How does a small helical protein grip a surface where oily side chains sit right beside charged ones? It has to cover the nonpolar patches without stranding a charge away from water. The target here is bacterial NADH-quinone oxidoreductase subunit C, and the binder is a 68-residue minibinder with two helices joined by a loop.

Target sequence: MDPEGLVNKIKKKLPEAVVGTARFRGETTVQIRLEDILPVCRFLRDEPDCAFDYLVDLCGVDHLPREPRFEVVYHLRSMKTKDLLRLKVSVPGSSPRISSVFSVWKAADWMEREVFDLFGITFEDHPDLRRILLTPEWEGYPLRKDYPLRGKEETP

Starting binder: QKKKIIQFLNFLIILIILYANRLLLFLFFDNEYYKKRKKKRIKIYKKIFKIQFRKFIKKIKKEKKKRQ

The predicted pose of the binder on its target:
Amino acid sequence: MDPEGLVNKIKKKLPEAVVGTARFRGETTVQIRLEDILPVCRFLRDEPDCAFDYLVDLCGVDHLPREPRFEVVYHLRSMKTKDLLRLKVSVPGSSPRISSVFSVWKAADWMEREVFDLFGITFEDHPDLRRILLTPEWEGYPLRKDYPLRGKEETP
Amino acid sequence: QKKKIIQFLNFLIILIILYANRLLLFLFFDNEYYKKRKKKRIKIYKKIFKIQFRKFIKKIKKEKKKRQ
């Protein structure tokens, strides 16, 4: 599908959801408003001409010192159309929360737990949100830019 | 001893699965942007492994000392 046509379909279905668009070397990125990520993902999966049935990746980014501090990035593929799409959502640094997309793609389960574990971004309505790589007693979030690089035994 | 080993093995299995899923990203997205993100992701997983391995080794050494 034409990238401009894809963005226009999202805008038609969810008029205020698209905050920005970018294209880089044939790849399309769409920035989505925080409150609209779940309905946009449902639309992208269910719309016959989109049919994004495969969540390839879900990751976090810490943009400190920028506010909104955090970003969640989604890489989607349609096995039907062969289309590739990247979604980006800005998340505030204080009490970072975003809707889980587990109800759209079950593959989000462990990926959302990984982002929660390493960045401290909460995924609302995730079926079992808890640490997956670090132990529950672990202090802090290792992928945050303000996390000590050498661990706490190196801190003054 | 048996429970701590099982915990570390479960961590390894989870890490390998997450790493394998990330390799699929590079099958579908092939440009310099993804090459840089791939390197960053691998560096992160290496860091997490080192943290968990050091903790595992410390736990094993601590239990040997208590049994003596």
């Amino acid at each position: 599908m034409d990238p401009e046509g894809l963005v226009n379909k999202i805008k038609k279905k969810l008029p205020e959801a698209v905050v920005g668009t970018a294209r880089f070397r044939g790849e399309t990125t769409v920035q989505i408003r925080l409150e609209d990520i779940l309905p946009v993902c449902r639309f992208l999966r269910d719309e016959p001409d989109c049919a994004f049935d495969y969540l390839v990746d879900l990751c976090g980014v810490d943009h400190l010192p920028r506010e909104p501090r955090f970003e969640v990035v989604y890489h989607l593929r349609s096995m039907k159309t062969k289309d590739l799409l990247r979604l980006k959502v800005s998340v505030p640094g204080s009490s970072p929360r975003i809707s889980s997309v587990f109800s759209v793609w079950k593959a989000a389960d462990w990926m959302e737990r990984e982002v929660f574990d390493l960045f401290g971004i909460t995924f609302e309505d995730h079926p079992d949100l808890r640490r997956i790589l670090l132990t529950p007693e672990w202090e802090g979030y290792p992928l945050r830019k303000d996390y000590p690089l050498r661990g706490k035994e190196e801190t003054p | 001893q048996k429970k701590k080993i099982i915990q570390f093995l479960n961590f390894l299995i989870i890490l390998i699965i997450l790493y394998a899923n990330r390799l699929l990203l590079f099958l579908f997205f092939d440009n310099e942007y993804y090459k840089k993100r791939k390197k960053k992701r691998i560096k992160i997983y290496k860091k997490i492994f080192k943290i968990q391995f050091r903790k595992f080794i410390k736990k094993i050494k601590k239990e040997k000392k208590k049994r003596q």

Every structure and binding change described here comes from computation, and none has been measured. Swaps are always in the binder, and each design is compared with the baseline, the best design up to that point.

If we make Phe28Glu + Tyr34Gln, do we lose affinity? No, predicted affinity is kept, and the baseline stands. On the first helix, position 28 trades packing against the target's Tyr54, Val56 and Arg77 for a salt bridge to Arg77. On the second, Gln34 loses tyrosine's hydrogen bonds to the target's His75 and Arg86. The new ion pair may offset these losses.

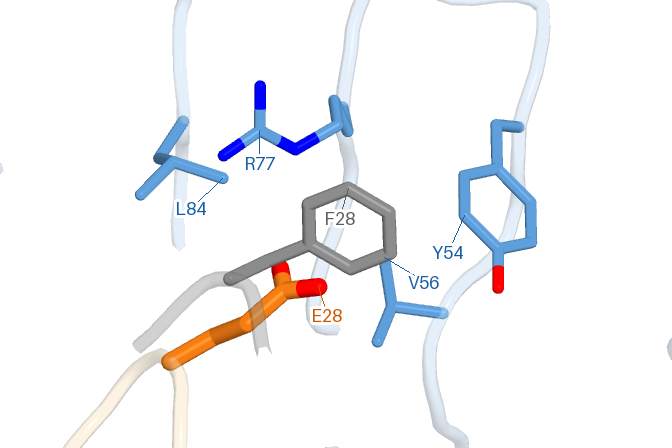
Phe28Glu near the target's Tyr54, Val56 and Arg77, with the old side chain gray, the new one orange and target residues blue. Dashes in these pictures mark polar contacts in a single prediction; only those that persist from model to model count as bonds in the text.

How's binding affected by Leu18Met + Ile48Thr? Negatively, by prediction, so the design is dropped. Leu18 lies against the target's Trp110, Glu114 and Leu133, and Ile48, from the other helix, against Leu133 and Leu134. The variant has no reliable placement. Flexible methionine and small, polar threonine may both cover this patch poorly.

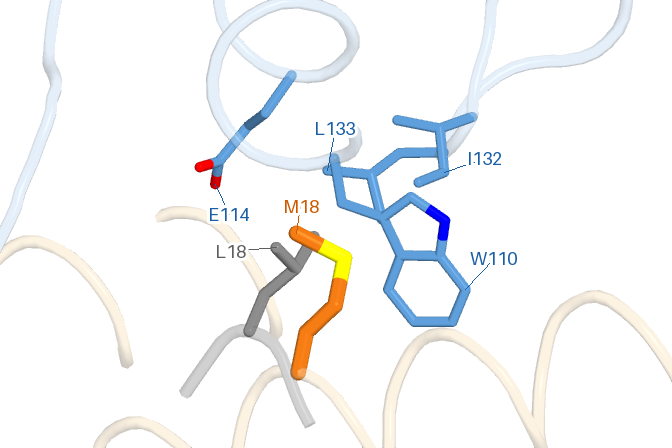
Leu18Met beside the target's Trp110, Glu114 and Leu133.

Does Leu25Thr + Tyr45Arg favour or disfavour binding? It disfavours modelled binding and is set aside. Leu25 rests on the target's Asp57 and His75, while Tyr45, on the second helix, hydrogen-bonds to Glu114 and covers Leu133. The new complex is too uncertain to read, but arginine seems a poor substitute for a ring serving both a charged and an oily neighbour.

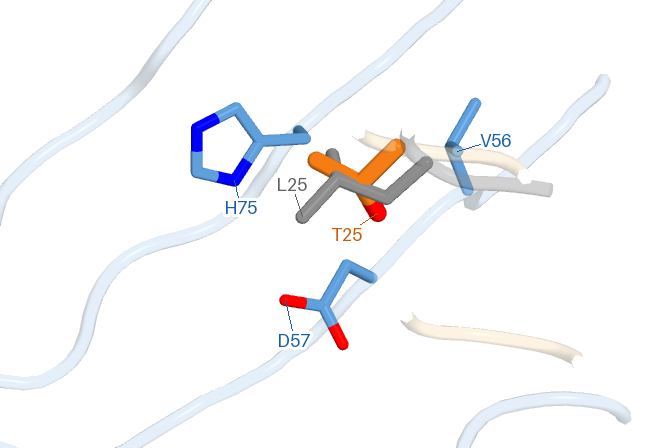
Leu25Thr near the target's Val56, Asp57 and His75.

If we make Asn21Val + Leu25Gln, do we lose affinity? No, computed affinity holds, and the baseline is unchanged. Asn21 only grazes the target's Val56, and valine finds no lasting partner. Gln25 leaves Asp57 and His75 to hydrogen-bond with the target's Tyr54. The binder shifts, apparently exchanging one set of contacts for a comparable one.

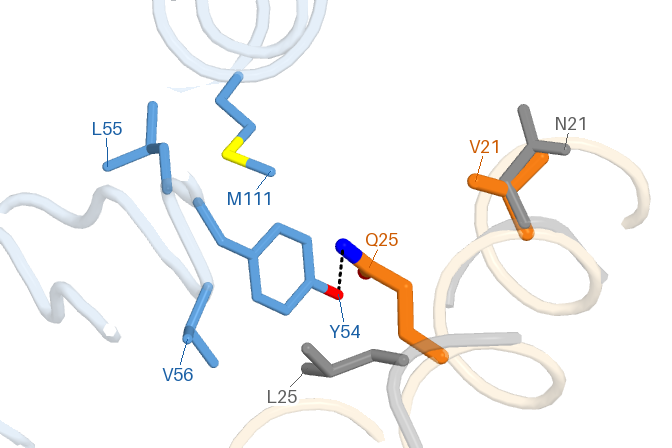
Asn21Val + Leu25Gln near the target's Tyr54 and Val56, with the old binder laid onto the new pose.

How's binding affected by Arg37Phe + Lys55Met? It isn't, really, in the prediction, so neither swap is kept. Both second-helix positions start with little or no contact. Phe37 now meets the target's Cys59, and Met55 its Trp138, yet this added nonpolar packing brings no clear gain.

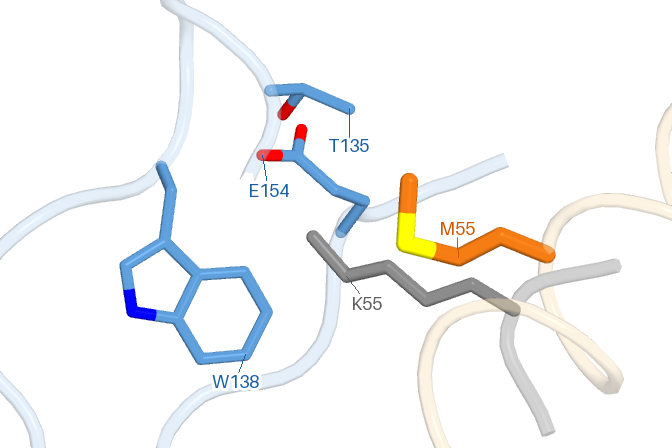
Lys55Met near the target's Thr135, Trp138 and Glu154.

Does Leu18Phe + Leu25Ile + Ile44Met favour or disfavour binding? It is predicted to do neither, and the baseline stays. Phe18 keeps the target's Trp110 and Leu133 but exchanges Glu114 for Ile132, and Ile25 slips off Asp57 and His75. On the second helix, Met44 reaches Leu118 as well as Leu143. The binder moves and its Gln52 loses a hydrogen bond, so gains and losses may cancel.

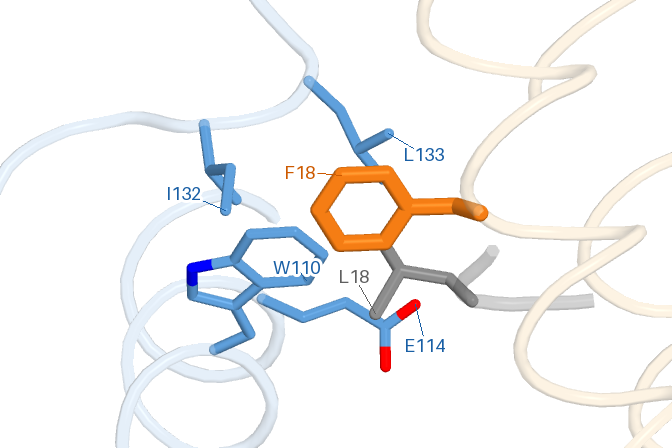
Leu18Phe among the target's Trp110, Glu114, Ile132 and Leu133.

If we make Leu25Phe + Tyr34Phe, do we lose affinity? No, modelled affinity is about the same, and we keep the baseline. Phe25 moves from the target's Asp57 and His75 to Val56. Phe34 still touches His75 but, lacking a hydroxyl, cannot hydrogen-bond to it or to Arg86. Those bonds again look dispensable.

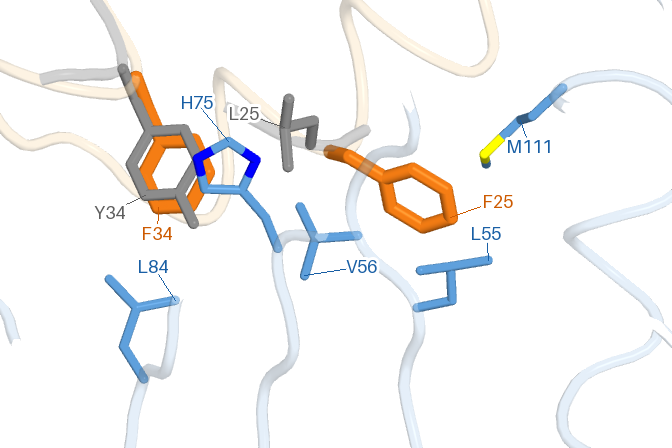
Leu25Phe + Tyr34Phe near the target's Val56 and His75, with the old binder laid onto the new pose.

How's binding affected by Phe28Lys + Tyr34Phe + Ile48Lys + Lys58Asp? Negatively, the prediction says, and the design is discarded. No dependable binding arrangement emerges. Phe34 has been tolerated, and position 58 has no regular partner. Suspicion falls on the new lysines, one replacing a ring beside the target's positive Arg77, the other bringing charge to its Leu133 and Leu134.

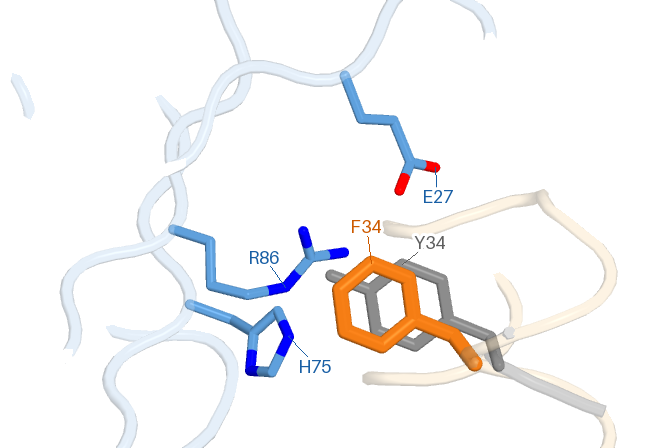
Tyr34Phe near the target's Glu27, His75 and Arg86, with the variant laid onto the earlier design's pose.

Does Ile17Tyr + Asn31Asp favour or disfavour binding? It favours predicted binding and becomes the baseline. Tyr17, on the first helix, lies against the target's Trp110 as isoleucine does, perhaps offering a broader face. Loop position 31 has no consistent contact either way, though neighbouring Glu32 gains a salt bridge to the target's Arg25. Neither swap can be credited alone.

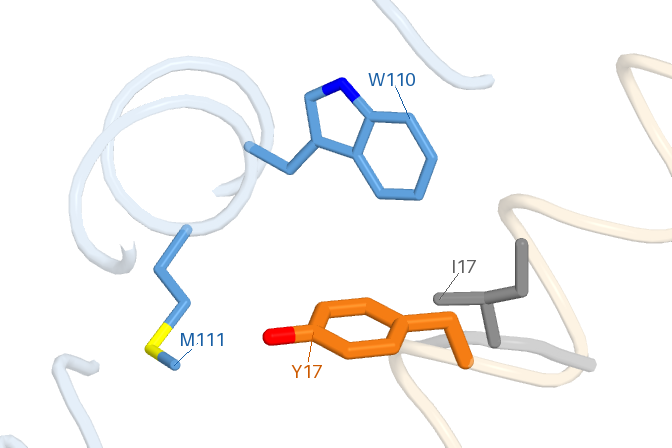
Ile17Tyr beside the target's Trp110 and Met111.

If we make Phe11Tyr + Arg22Lys + Lys47Arg, do we lose affinity? Yes, computed affinity falls, and the baseline stays. On the first helix, Tyr11 adds a hydrogen bond to the backbone of the target's Leu133, and Lys22 preserves arginine's salt bridges to Asp57 and Glu114. Arg47, on the second, gains one to Glu154. The binder's Tyr45 loses its packing on Glu114, but otherwise the contacts do not explain the decline.

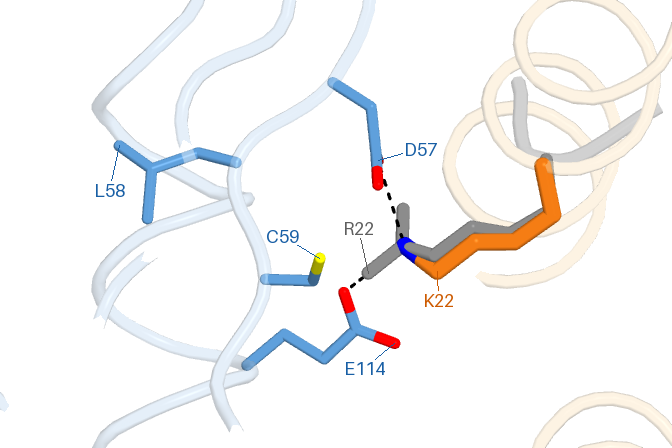
Arg22Lys near the target's Asp57, Cys59 and Glu114.

How's binding affected by Arg22Lys + Leu25Val? Positively, by prediction, giving a new baseline. Lys22 again bridges the target's Asp57 and Glu114, so lysine alone is unlikely to explain the previous loss. Val25 retains leucine's contacts with Asp57 and His75, and the binder's Asn21 now reaches Asp57. A compact, nonpolar side chain may let the helix settle closer.

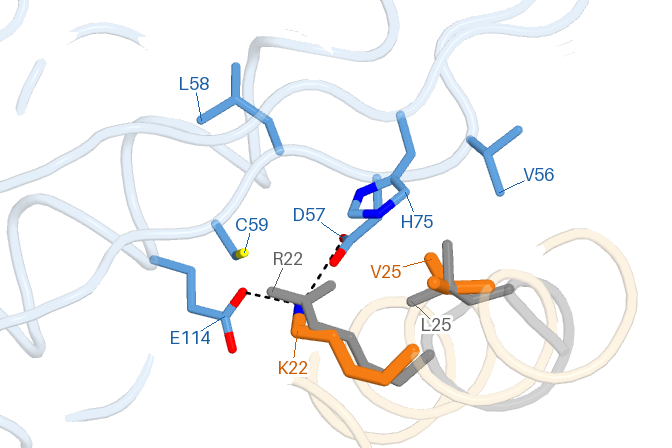
Arg22Lys + Leu25Val near the target's Asp57, His75 and Glu114.

Does Arg37Ser + Arg41Gly favour or disfavour binding? It disfavours binding in the model and is not kept. Ser37 removes a positive charge near the target's Lys145 but touches nothing consistently. Gly41 gives up a salt bridge to the target's Glu114. Glycine also tends to destabilize helices, which could add to the cost.

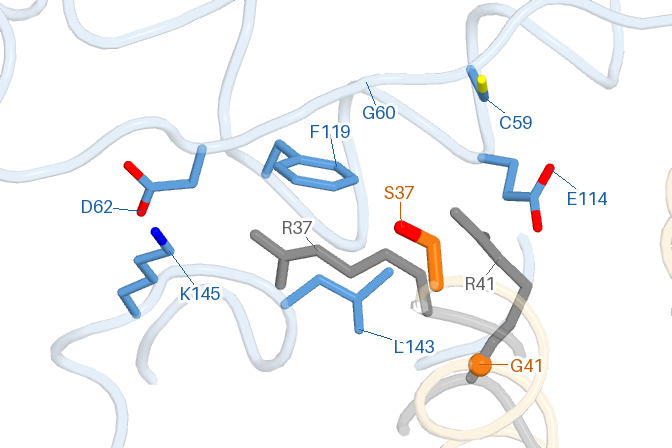
Arg37Ser + Arg41Gly near the target's Glu114, Phe119 and Lys145.

If we make Lys38Arg + Arg41Tyr + Ile44Met, do we lose affinity? No, we are predicted to gain it, and all three swaps join the baseline. Position 38 has no stable partner before or after. Tyr41 trades the salt bridge for packing against the target's Cys59, Glu114, Leu118, Phe119 and Leu143, plus a hydrogen bond to the Gly60 backbone. Met44 extends from Leu143 to Leu118 and Pro142. Filling this largely nonpolar pocket with tyrosine is the likeliest cause, though it is not tested alone.

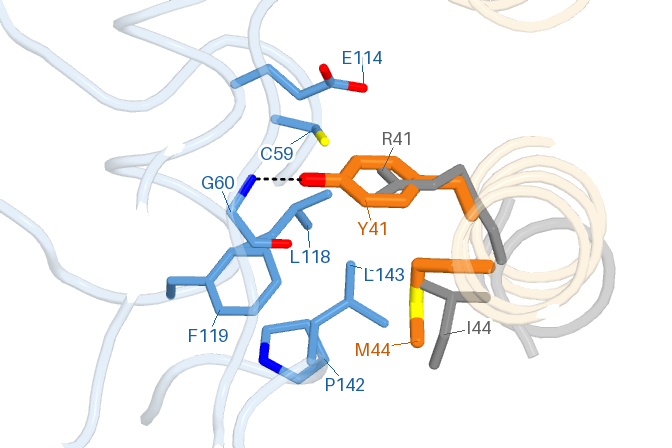
Arg41Tyr + Ile44Met among the target's Gly60, Leu118, Phe119 and Leu143.

How's binding affected by Leu18Phe + Phe29Thr + Tyr41His + Lys58Arg? Negatively, as computed, so the baseline holds. His41 retains only the target's Phe119 and Leu143 and loses the Gly60 bond, plausibly the main cost. Phe18 exchanges the target's Met111 for Ile132. In the loop, Thr29 replaces ring packing with hydrogen bonds to the target's Glu27 and Arg86, while position 58 stays out of contact.

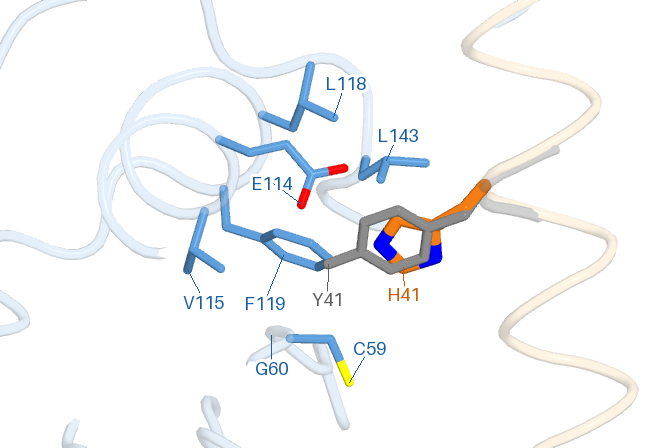
Tyr41His near the target's Gly60, Phe119 and Leu143.

Does Phe29Thr + Tyr34Gln + Arg37Ile + Ile51Tyr favour or disfavour binding? It favours modelled binding and takes over as the baseline. Thr29 again hydrogen-bonds to the target's Glu27 and Arg86, and Gln34 leaves Asp57 and His75 to lie against Arg86. Ile37 adds the target's Cys59 to an existing Val61 contact, and Tyr51, on the second helix, keeps Trp138. The group seems to match polar with polar and oily with oily.

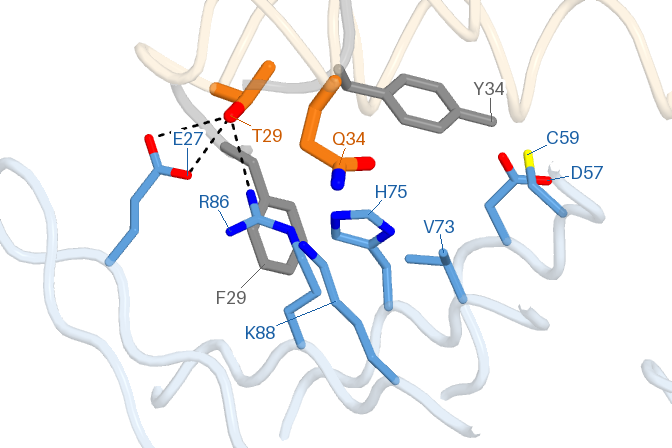
Phe29Thr + Tyr34Gln near the target's Glu27, His75 and Arg86.

If we make Leu15Gln + Tyr41Arg + Tyr51Arg, do we lose affinity? Yes, predicted affinity falls sharply, and the baseline stays. The variant cannot be placed with confidence. Leu15, on the first helix, only brushes the target's Leu133, but the arginines remove rings from the Phe119 pocket and from Trp138. Arg41 works in earlier designs, so the loss may reflect forfeited packing at several places.

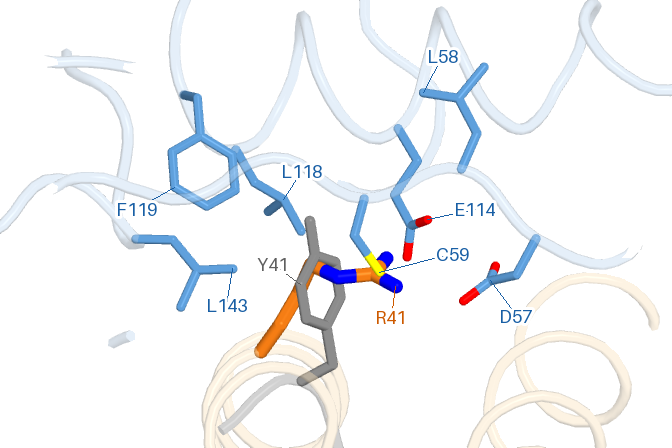
Tyr41Arg near the target's Glu114, Leu118 and Phe119, with the variant laid onto the earlier design's pose.

How's binding affected by Leu15Phe + Leu18Thr + Met44Ile? Very negatively, by prediction, and the design is dropped. Phe15 makes firmer contact with the target's Leu133, and Ile44 keeps methionine's Pro142 and Leu143. Thr18, however, loses the target's Trp110, Met111 and Glu114 and scarcely reaches Leu133. Uncovering that patch probably does the most harm.

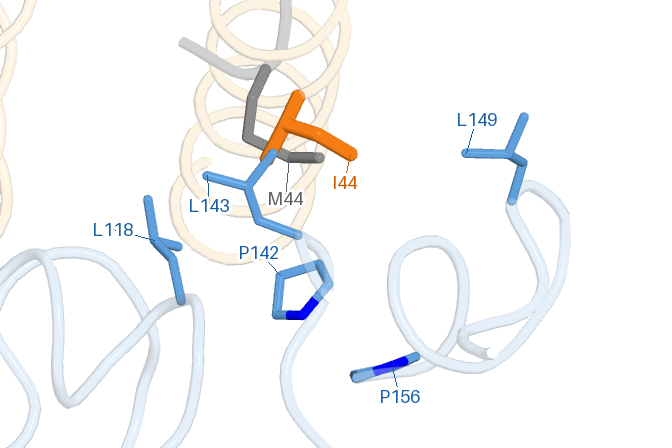
Met44Ile near the target's Leu118, Pro142 and Leu143.

The best design overall carries Ile17Tyr + Arg22Lys + Leu25Val + Phe29Thr + Asn31Asp + Tyr34Gln + Arg37Ile + Lys38Arg + Arg41Tyr + Ile44Met + Ile51Tyr. It is predicted to bind far better than the start, with a confidently modelled interface.

Final binder: QKKKIIQFLNFLIILIYLYANKLLVFLFTDDEYQKKIRKKYIKMYKKIFKYQFRKFIKKIKKEKKKRQ

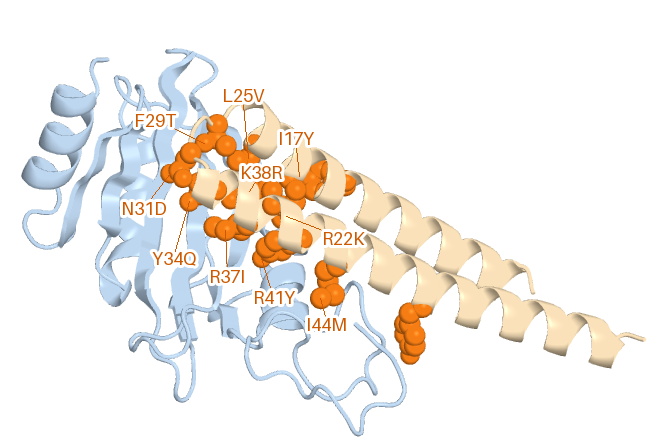
The final complex, with the target pale blue, the binder pale orange and side chains that differ from the start as orange spheres.

So what does this target want from a binder? The predictions favour nonpolar cover for its Trp110 and Leu133, supplied by the binder's Phe11, Ile14, Tyr17, Leu18 and Ile48. They favour tyrosine at 41, filling the target's Leu118, Phe119 and Leu143 pocket and bonding to Gly60, with Met44 alongside. The target's acidic Asp57 and Glu114 suit a positive side chain at 22, supported by Arg38 and the hydroxyl of Tyr45. Compact nonpolar residues fit at 25 and 37, a ring at 51 covers the target's Trp138, and polar residues at 29, 31 and 34 suit its Arg86.

Since swaps come in groups, the warnings are inferences too. The predictions argue against small polar residues at 18 or 48, charge at 45 or 48, and replacing Tyr41 with something smaller or charged. Nor do they reliably reward extra hydrogen bonds or salt bridges at the rim.